# Editing a minibinder against a bacterial cupin domain

The target was a bacterial cupin type-2 domain-containing protein, and the sequence used may represent just one domain of it. The site spanned several strands and nearby loops, where hydrophobic side chains and histidines lay among charged residues.

Target sequence: MFYNVLKAKDIIDIDHEKFEHKRLLEKDNSSLTIIGLKKDEIIDTHTSESDAAVYVIDGEIELHFDAEKFKLDKGEILMFKKDKEHKVLALKDSKFFLIKI

Starting design, a helical minibinder of 89 residues: GSEEEARRMSLEELVENAAAAARAKDKEGFVRYAREFARRYEALNPSEKGKKEARELQREILEAAQDMDIGALIYIRVLRRQLKKLRAQ

Structure prediction before any mutation:
Amino acid sequence: MFYNVLKAKDIIDIDHEKFEHKRLLEKDNSSLTIIGLKKDEIIDTHTSESDAAVYVIDGEIELHFDAEKFKLDKGEILMFKKDKEHKVLALKDSKFFLIKI
Amino acid sequence: GSEEEARRMSLEELVENAAAAARAKDKEGFVRYAREFARRYEALNPSEKGKKEARELQREILEAAQDMDIGALIYIRVLRRQLKKLRAQ
Repeated sequence: MFYNVLKAKDIIDIDHEKFEHKRLLEKDNSSLTIIGLKKDEIIDTHTSESDAAVYVIDGEIELHFDAEKFKLDKGEILMFKKDKEHKVLALKDSKFFLIKI
Repeated sequence: GSEEEARRMSLEELVENAAAAARAKDKEGFVRYAREFARRYEALNPSEKGKKEARELQREILEAAQDMDIGALIYIRVLRRQLKKLRAQ
């Protein structure tokens, strides 16, 4: 994967009922992960120990925080602070980067 | 002990307890419940295809457990997908 130019949407495949998550880069508490969710799938409520960003490669997701919901589609990014409880809902088959610093 | 307790759980309880363990970053709990789900999957699908799928689940569970930050949480969707498949039979 290093030193190869890839289309981000092609790094993982969500159509084959396989584990659709890949840690691409990692150092200490910082990471870059690509995640795929099928429509209506959820990443259950959790927190991040690091500040984080979600960038949507393809599809449409919602991030649900205590008082606010944020809908993101292709090309949109949401940045949020560590220790904020949230869940992720896929409104469509979706692929996104999770960045933690 | 805890393995015996897991063997008495329903498929739904196994998935939900694996999910709770993933949320709590409890690696041992996640692996215990998810692997028991995979063993039940194999027992319910004893064909060569079903056995292969169960072996894949077992490998994937251990791989997901190496990332208790987010990998185990994401893997719960696979377990839920497989549960739905089993209930549709």

All structures and outcomes described here were predicted by a model rather than measured, and real binding may differ. In each round, a script edited the best design so far, called the template.

## Round 1: I70K

Binder Ile70, in the loop before helix 5, rested against the target's His46 and Leu98. Changing it to lysine gave a poorer predicted binder, and the starting design remained the template.

Lys70 still touched both residues and added a hydrogen bond to His46. Elsewhere, binder Asp69 came close to the like-charged target Glu49, and binder Arg77 met target Leu37. The hydrogen bond probably did not repay the cost of placing a charge in a partly hydrophobic spot.

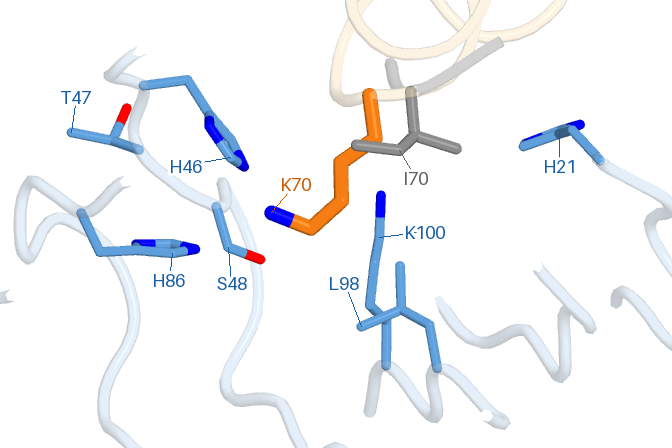
I70K is shown near target His46, Leu98 and Lys100, with the old side chain in gray, the new one in orange and target residues in blue. The close-ups each come from a single predicted structure, whose polar contacts are dashed; only those that persist from model to model count as bonds in the text.

## Round 2: L73Q/I74D

Both edits fell in helix 5, where binder Leu73 touched target Ile43 and His46, and binder Ile74 sat among target Phe19, His21, Ile35 and Ile43. The variant was a much poorer predicted binder and was dropped.

The model could no longer place the binder reliably, so no new contacts could be read. Polar side chains, especially a charged aspartate, are costly to bury against hydrophobic ones. That was the likely cause, although the share of each edit was unknown.

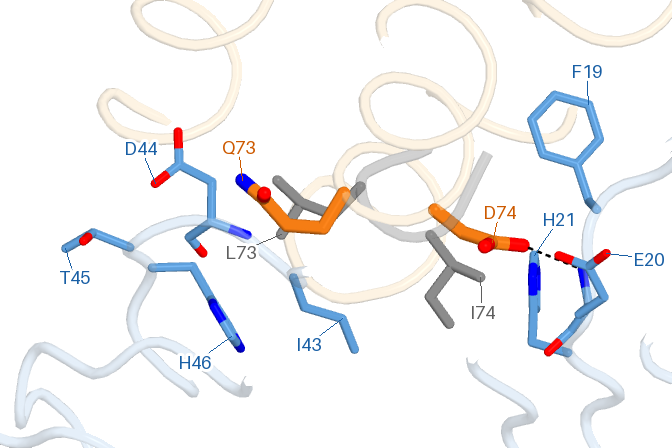
L73Q/I74D is shown with target Phe19, His21, Ile43 and His46.

## Round 3: I74F/V78E

Binder Ile74, with its contacts around target Ile35 and Ile43, became phenylalanine. One helical turn along, Val78, which grazed target Lys18 and Phe19, became glutamate. Together they made a poorer predicted binder, and the template stayed.

The position of the binder was again uncertain. The ring may have been too bulky for the space isoleucine filled, or glutamate may have been ill suited beside target Phe19. The round could not separate these possibilities.

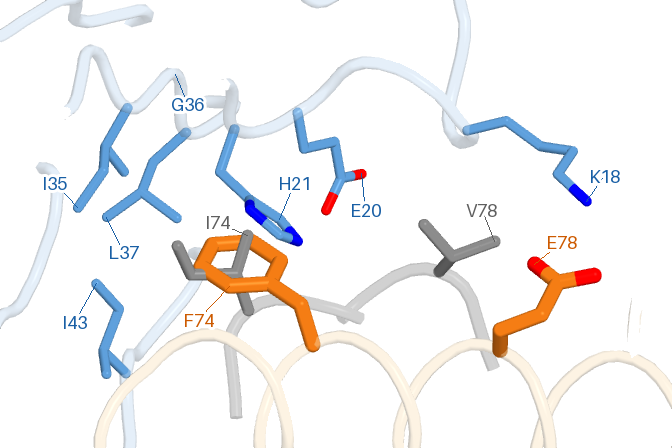
I74F/V78E appears with target Lys18, His21, Ile35, Leu37 and Ile43.

## Round 4: A19S/E60Y

Binder Ala19 in helix 2 lay just within reach of target Asp44, while binder Glu60 in helix 4 leaned on target Phe19. With serine and tyrosine in their places, the design was a better predicted binder and became the template.

Ser19 formed a hydrogen bond to Asp44, and Tyr60 kept the contact with Phe19. Binder Val78 also settled against Phe19, while binder Asp69 approached target Glu49. A hydroxyl suits a carboxylate, and an aromatic ring is a more natural neighbour for phenylalanine than an acid is, so either edit could have contributed.

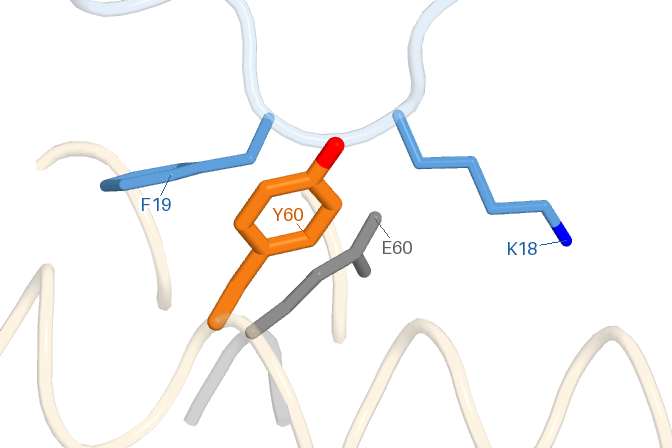
E60Y is shown beside target Lys18 and Phe19.

## Round 5: R77V

Binder Arg77 in helix 5 formed salt bridges with target Glu20 and Glu41, hydrogen-bonded to the target backbone at Lys18 and Gly36, and lay against Leu37 and Glu41. Replacing it with valine produced a better predicted binder, and the edit was carried forward.

Val77 nestled against target Leu37, Glu41 and Ile43. The arginine's polar bonds disappeared, as did contacts from binder Arg23, Asp67 and Ile70 to target Asp44, His21 and His46, respectively. A compact hydrophobic group apparently suited this spot more. Surface salt bridges can be worth little, because forming them means shedding water and immobilizing a flexible side chain.

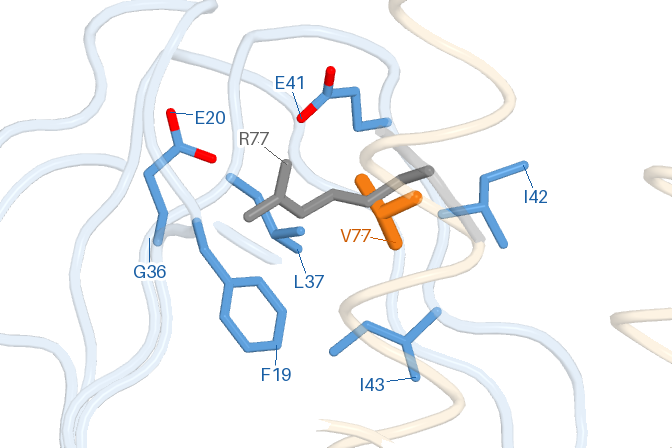
R77V is shown among target Glu20, Leu37, Glu41 and Ile43.

## Round 6: I76H

Binder Ile76 in helix 5, which only brushed target Asp44, became histidine. The result was a much poorer predicted binder, so the template was retained.

His76 had the same marginal contact, and binder Ile74 gained one with target Glu20. These contacts did not explain the loss. Ile76 may instead have supported the binder's own fold, holding helix 5 in a way that a more polar ring could not.

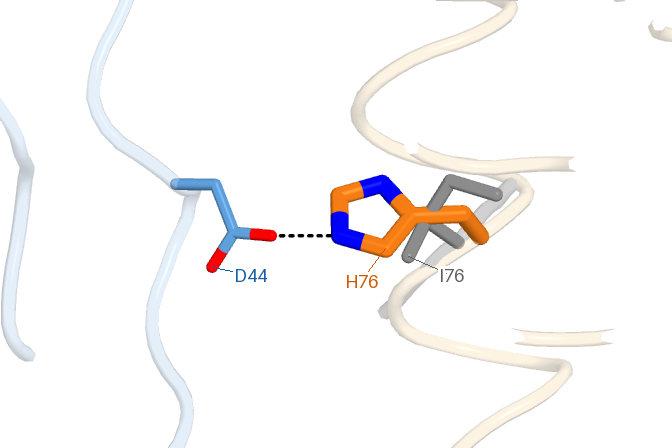
I76H appears next to target Asp44.

## Round 7: V77S

Serine replaced binder Val77, which had sat against target Leu37, Glu41 and Ile43. This design was a poorer predicted binder, and valine stayed.

Ser77 only skimmed target Leu37, Glu41 and Ile42. New contacts from binder Ile70 to target His46 and from binder Gln82 to target Glu17 did not make up the difference. Serine was probably too small and polar to cover the hydrophobic patch.

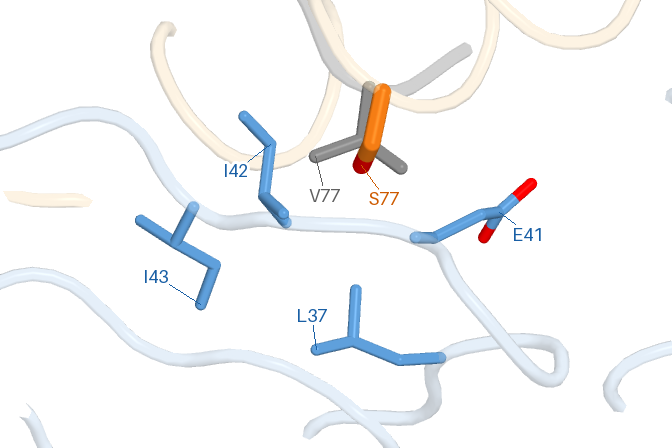
V77S is shown with target Leu37, Glu41, Ile42 and Ile43.

## Round 8: V77F

The same binder valine, still in contact with target Leu37, Glu41 and Ile43, was changed to phenylalanine. A much poorer predicted binder resulted, and the edit was discarded.

No dependable arrangement of the complex emerged. Taken with the arginine and serine variants, this suggested that position 77 needed both hydrophobicity and modest size. A long arginine can bend toward solvent, whereas a rigid ring may have had nowhere to go.

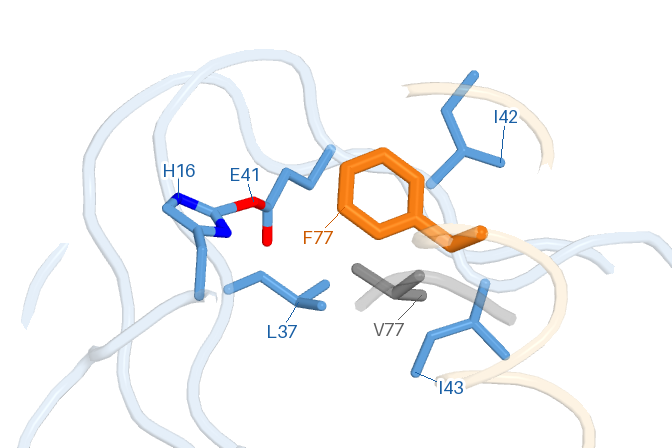
V77F is drawn with target His16, Leu37, Glu41 and Ile43.

## Round 9: K25Y

Binder Lys25, in a loop, lay against target Glu49 and formed a salt bridge with it. With tyrosine there, the design was about as good a predicted binder as the template, which was kept.

Tyr25 hydrogen-bonded to Glu49. Binder Val78 also reached target Lys18, and binder Arg81 drew near the like-charged target Lys38. One polar interaction with Glu49 seemed able to stand in for another.

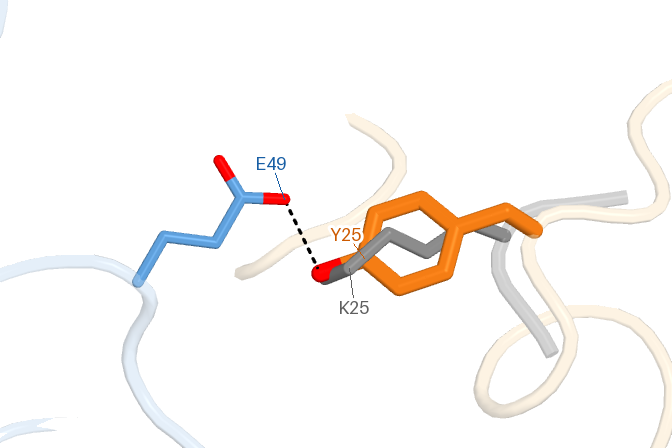
K25Y is shown beside target Glu49.

## Round 10: E53K/E56N

Binder Glu53 and Glu56 in helix 4 had no consistent contact with the target. Turning them into lysine and asparagine made neither a better nor a poorer predicted binder, and neither edit was adopted.

Lys53 formed a salt bridge with target Glu17, while Asn56 found no lasting partner. The bridge probably lay at the wet edge of the interface, where water weakens the attraction between charges.

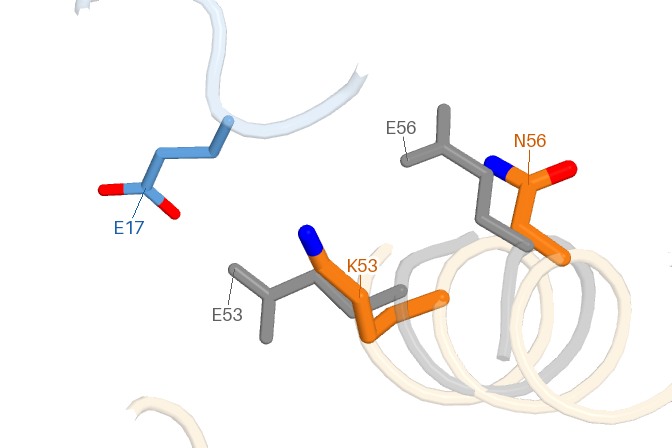
E53K/E56N appears with target Glu17.

## Round 11: I76K

Lysine took the place of binder Ile76, whose contact with target Asp44 was only glancing. The variant proved a much poorer predicted binder, leaving the template unchanged.

Lys76 formed a salt bridge with Asp44, but binder Ser19 lost its hydrogen bond to that residue. Binder Tyr60 and Ile70 picked up contacts with target His21 and Lys100, respectively. Competition for Asp44 may have mattered, yet histidine had also done badly without displacing Ser19. Lost hydrophobic support within the binder was an inference that fitted both variants.

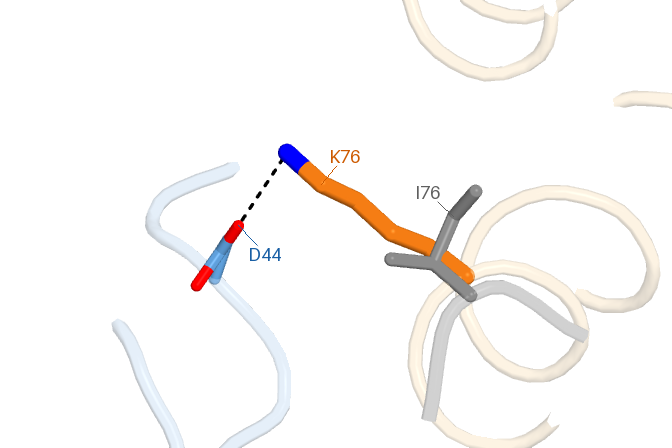
I76K is drawn beside target Asp44.

## Round 12: Y60M

Binder Tyr60, resting on target Phe19, became methionine. The two designs were comparable predicted binders, and tyrosine stayed in the template.

Met60 made no persistent target contact, so the ring's contact with Phe19 looked dispensable. The gain in round 4 may therefore have come from Ser19 or from removing Glu60, though neither was tested alone.

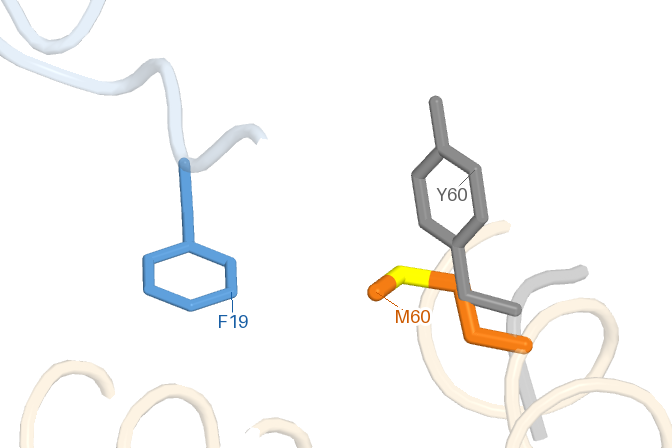
Y60M is shown near target Phe19.

## Round 13: Y75L

Binder Tyr75 in helix 5 also touched target Phe19. Substituting leucine left an essentially equivalent predicted binder, and the edit was not taken forward.

Leu75 did not consistently reach the target. As at position 60, this particular contact with Phe19 seemed to add little, perhaps because other binder residues still covered the ring.

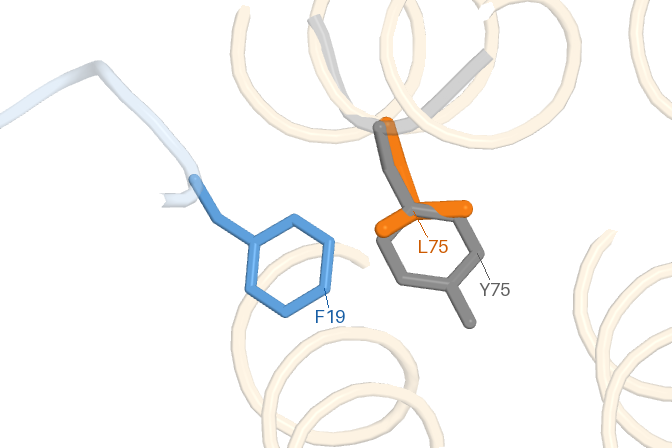
Y75L appears alongside target Phe19.

## Round 14: L73F

Binder Leu73, lying against target Ile43 and His46, was changed to phenylalanine. This yielded a better predicted binder, which became the new template.

Phe73 kept the contact with His46 and lay against target Asp44 in place of Ile43. Its broad, flat ring probably fitted this target loop more closely, and aromatic rings often pair well with histidine.

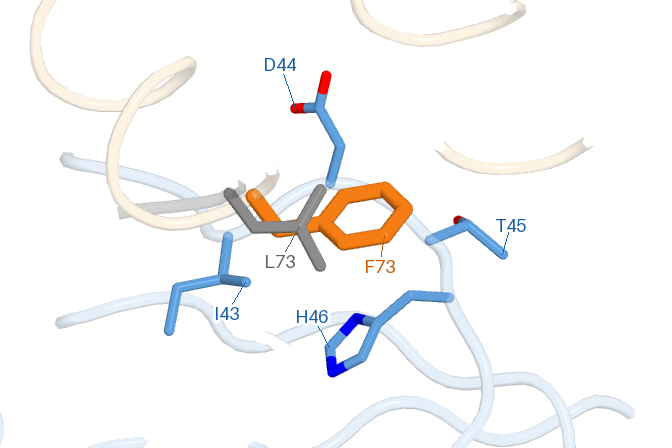
L73F is shown with target Ile43, Asp44, Thr45 and His46.

## Round 15: R23H/Y75S

Binder Arg23 in helix 2, in faint contact with target Thr45, became histidine, and binder Tyr75, on target Phe19, became serine. The pair made a much poorer predicted binder and was set aside.

His23 hydrogen-bonded to the backbone of Thr45, while Ser75 had no stable target partner. Binder Ser19 lost its hydrogen bond to target Asp44, and binder Tyr60 engaged target His21. Since leucine at position 75 had given up Phe19 without penalty, that loss alone was an unlikely cause. The binder may have needed hydrophobic bulk there, or His23 may have disturbed its neighbour Ser19.

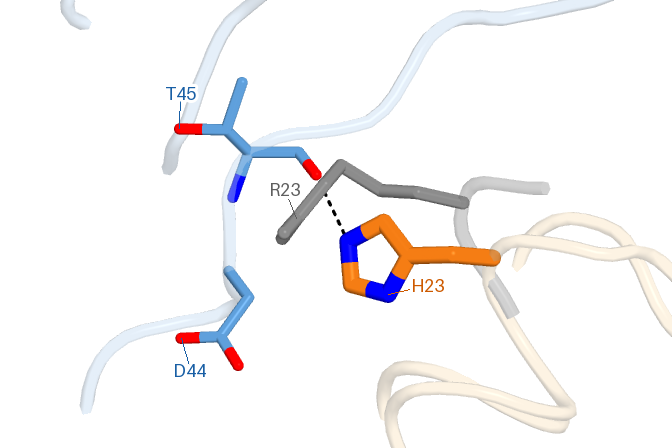
R23H is drawn with target Asp44 and Thr45.

## Round 16: R81V

Binder Arg81 in helix 5 formed a salt bridge with target Glu41 and a hydrogen bond to the backbone of target Lys18, while sitting near the positive target Lys38. Valine in its place gave a poorer predicted binder, so arginine was kept.

Val81 merely rested against Glu41. Binder Glu56 also lost its packing against target Lys18, and binder Asp69 lost its hydrogen bond to the backbone of target Glu49. Unlike at position 77, valine found no hydrophobic partners here, which probably left the lost polar bonds uncompensated.

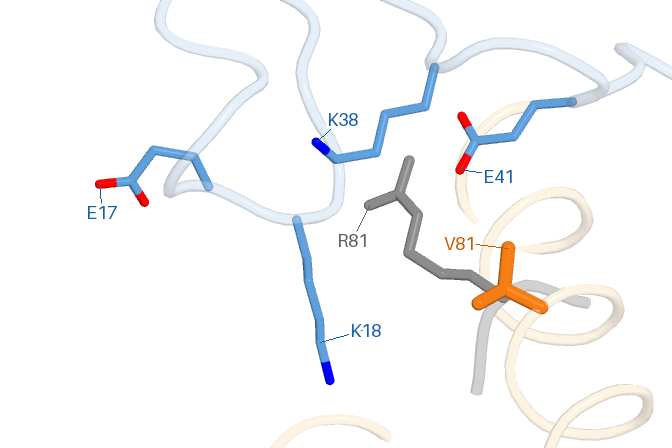
R81V is shown among target Glu17, Lys18, Lys38 and Glu41.

## The resulting design: A19S/E60Y/L73F/R77V

The best design was the template from round 14, which carried the edits of rounds 4, 5 and 14. It was a much better predicted binder than the starting design, and its interface was modelled with confidence.

Final sequence: GSEEEARRMSLEELVENASAAARAKDKEGFVRYAREFARRYEALNPSEKGKKEARELQRYILEAAQDMDIGAFIYIVVLRRQLKKLRAQ

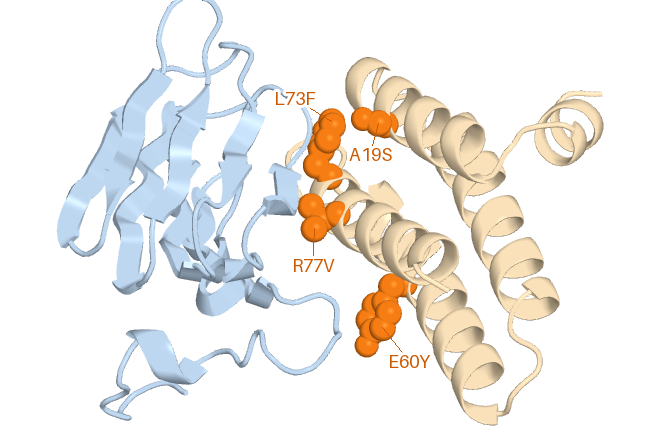
The whole final complex is shown with the target in pale blue, the binder in pale orange and the side chains that differ from the start as orange spheres.

## What this target wants from a binder

The predictions favored a hydrophobic face on binder helix 5 and the loop before it, with each side chain sized to its spot. Ile70 covered target His46 and Leu98, aromatic Phe73 lay on target Asp44 and His46, and Ile74 met target His21, Ile35 and Ile43. Against target Leu37 and Ile43, position 77 did best with compact valine, ahead of arginine, serine and phenylalanine.

Around that face, the favored design offered polar partners. Binder Arg81 reached target Glu41 and the Lys18 backbone, and binder Ser19 and Arg80 engaged target Asp44. Binder Asp67 and Asp69 paired with target Arg23 and Lys100, although these aspartates and Arg80 were never edited. Binder positions 25, 53, 56 and 60 tolerated the alternatives tried, and position 75 accepted leucine.

The predictions disfavored lysine at binder position 70, valine at 81, and the combinations L73Q/I74D, I74F/V78E and R23H/Y75S. They strongly disfavored histidine or lysine in place of binder Ile76, even though it hardly met the target. Overall, they rewarded well-fitted hydrophobic side chains at the centre more reliably than added hydrogen bonds or salt bridges.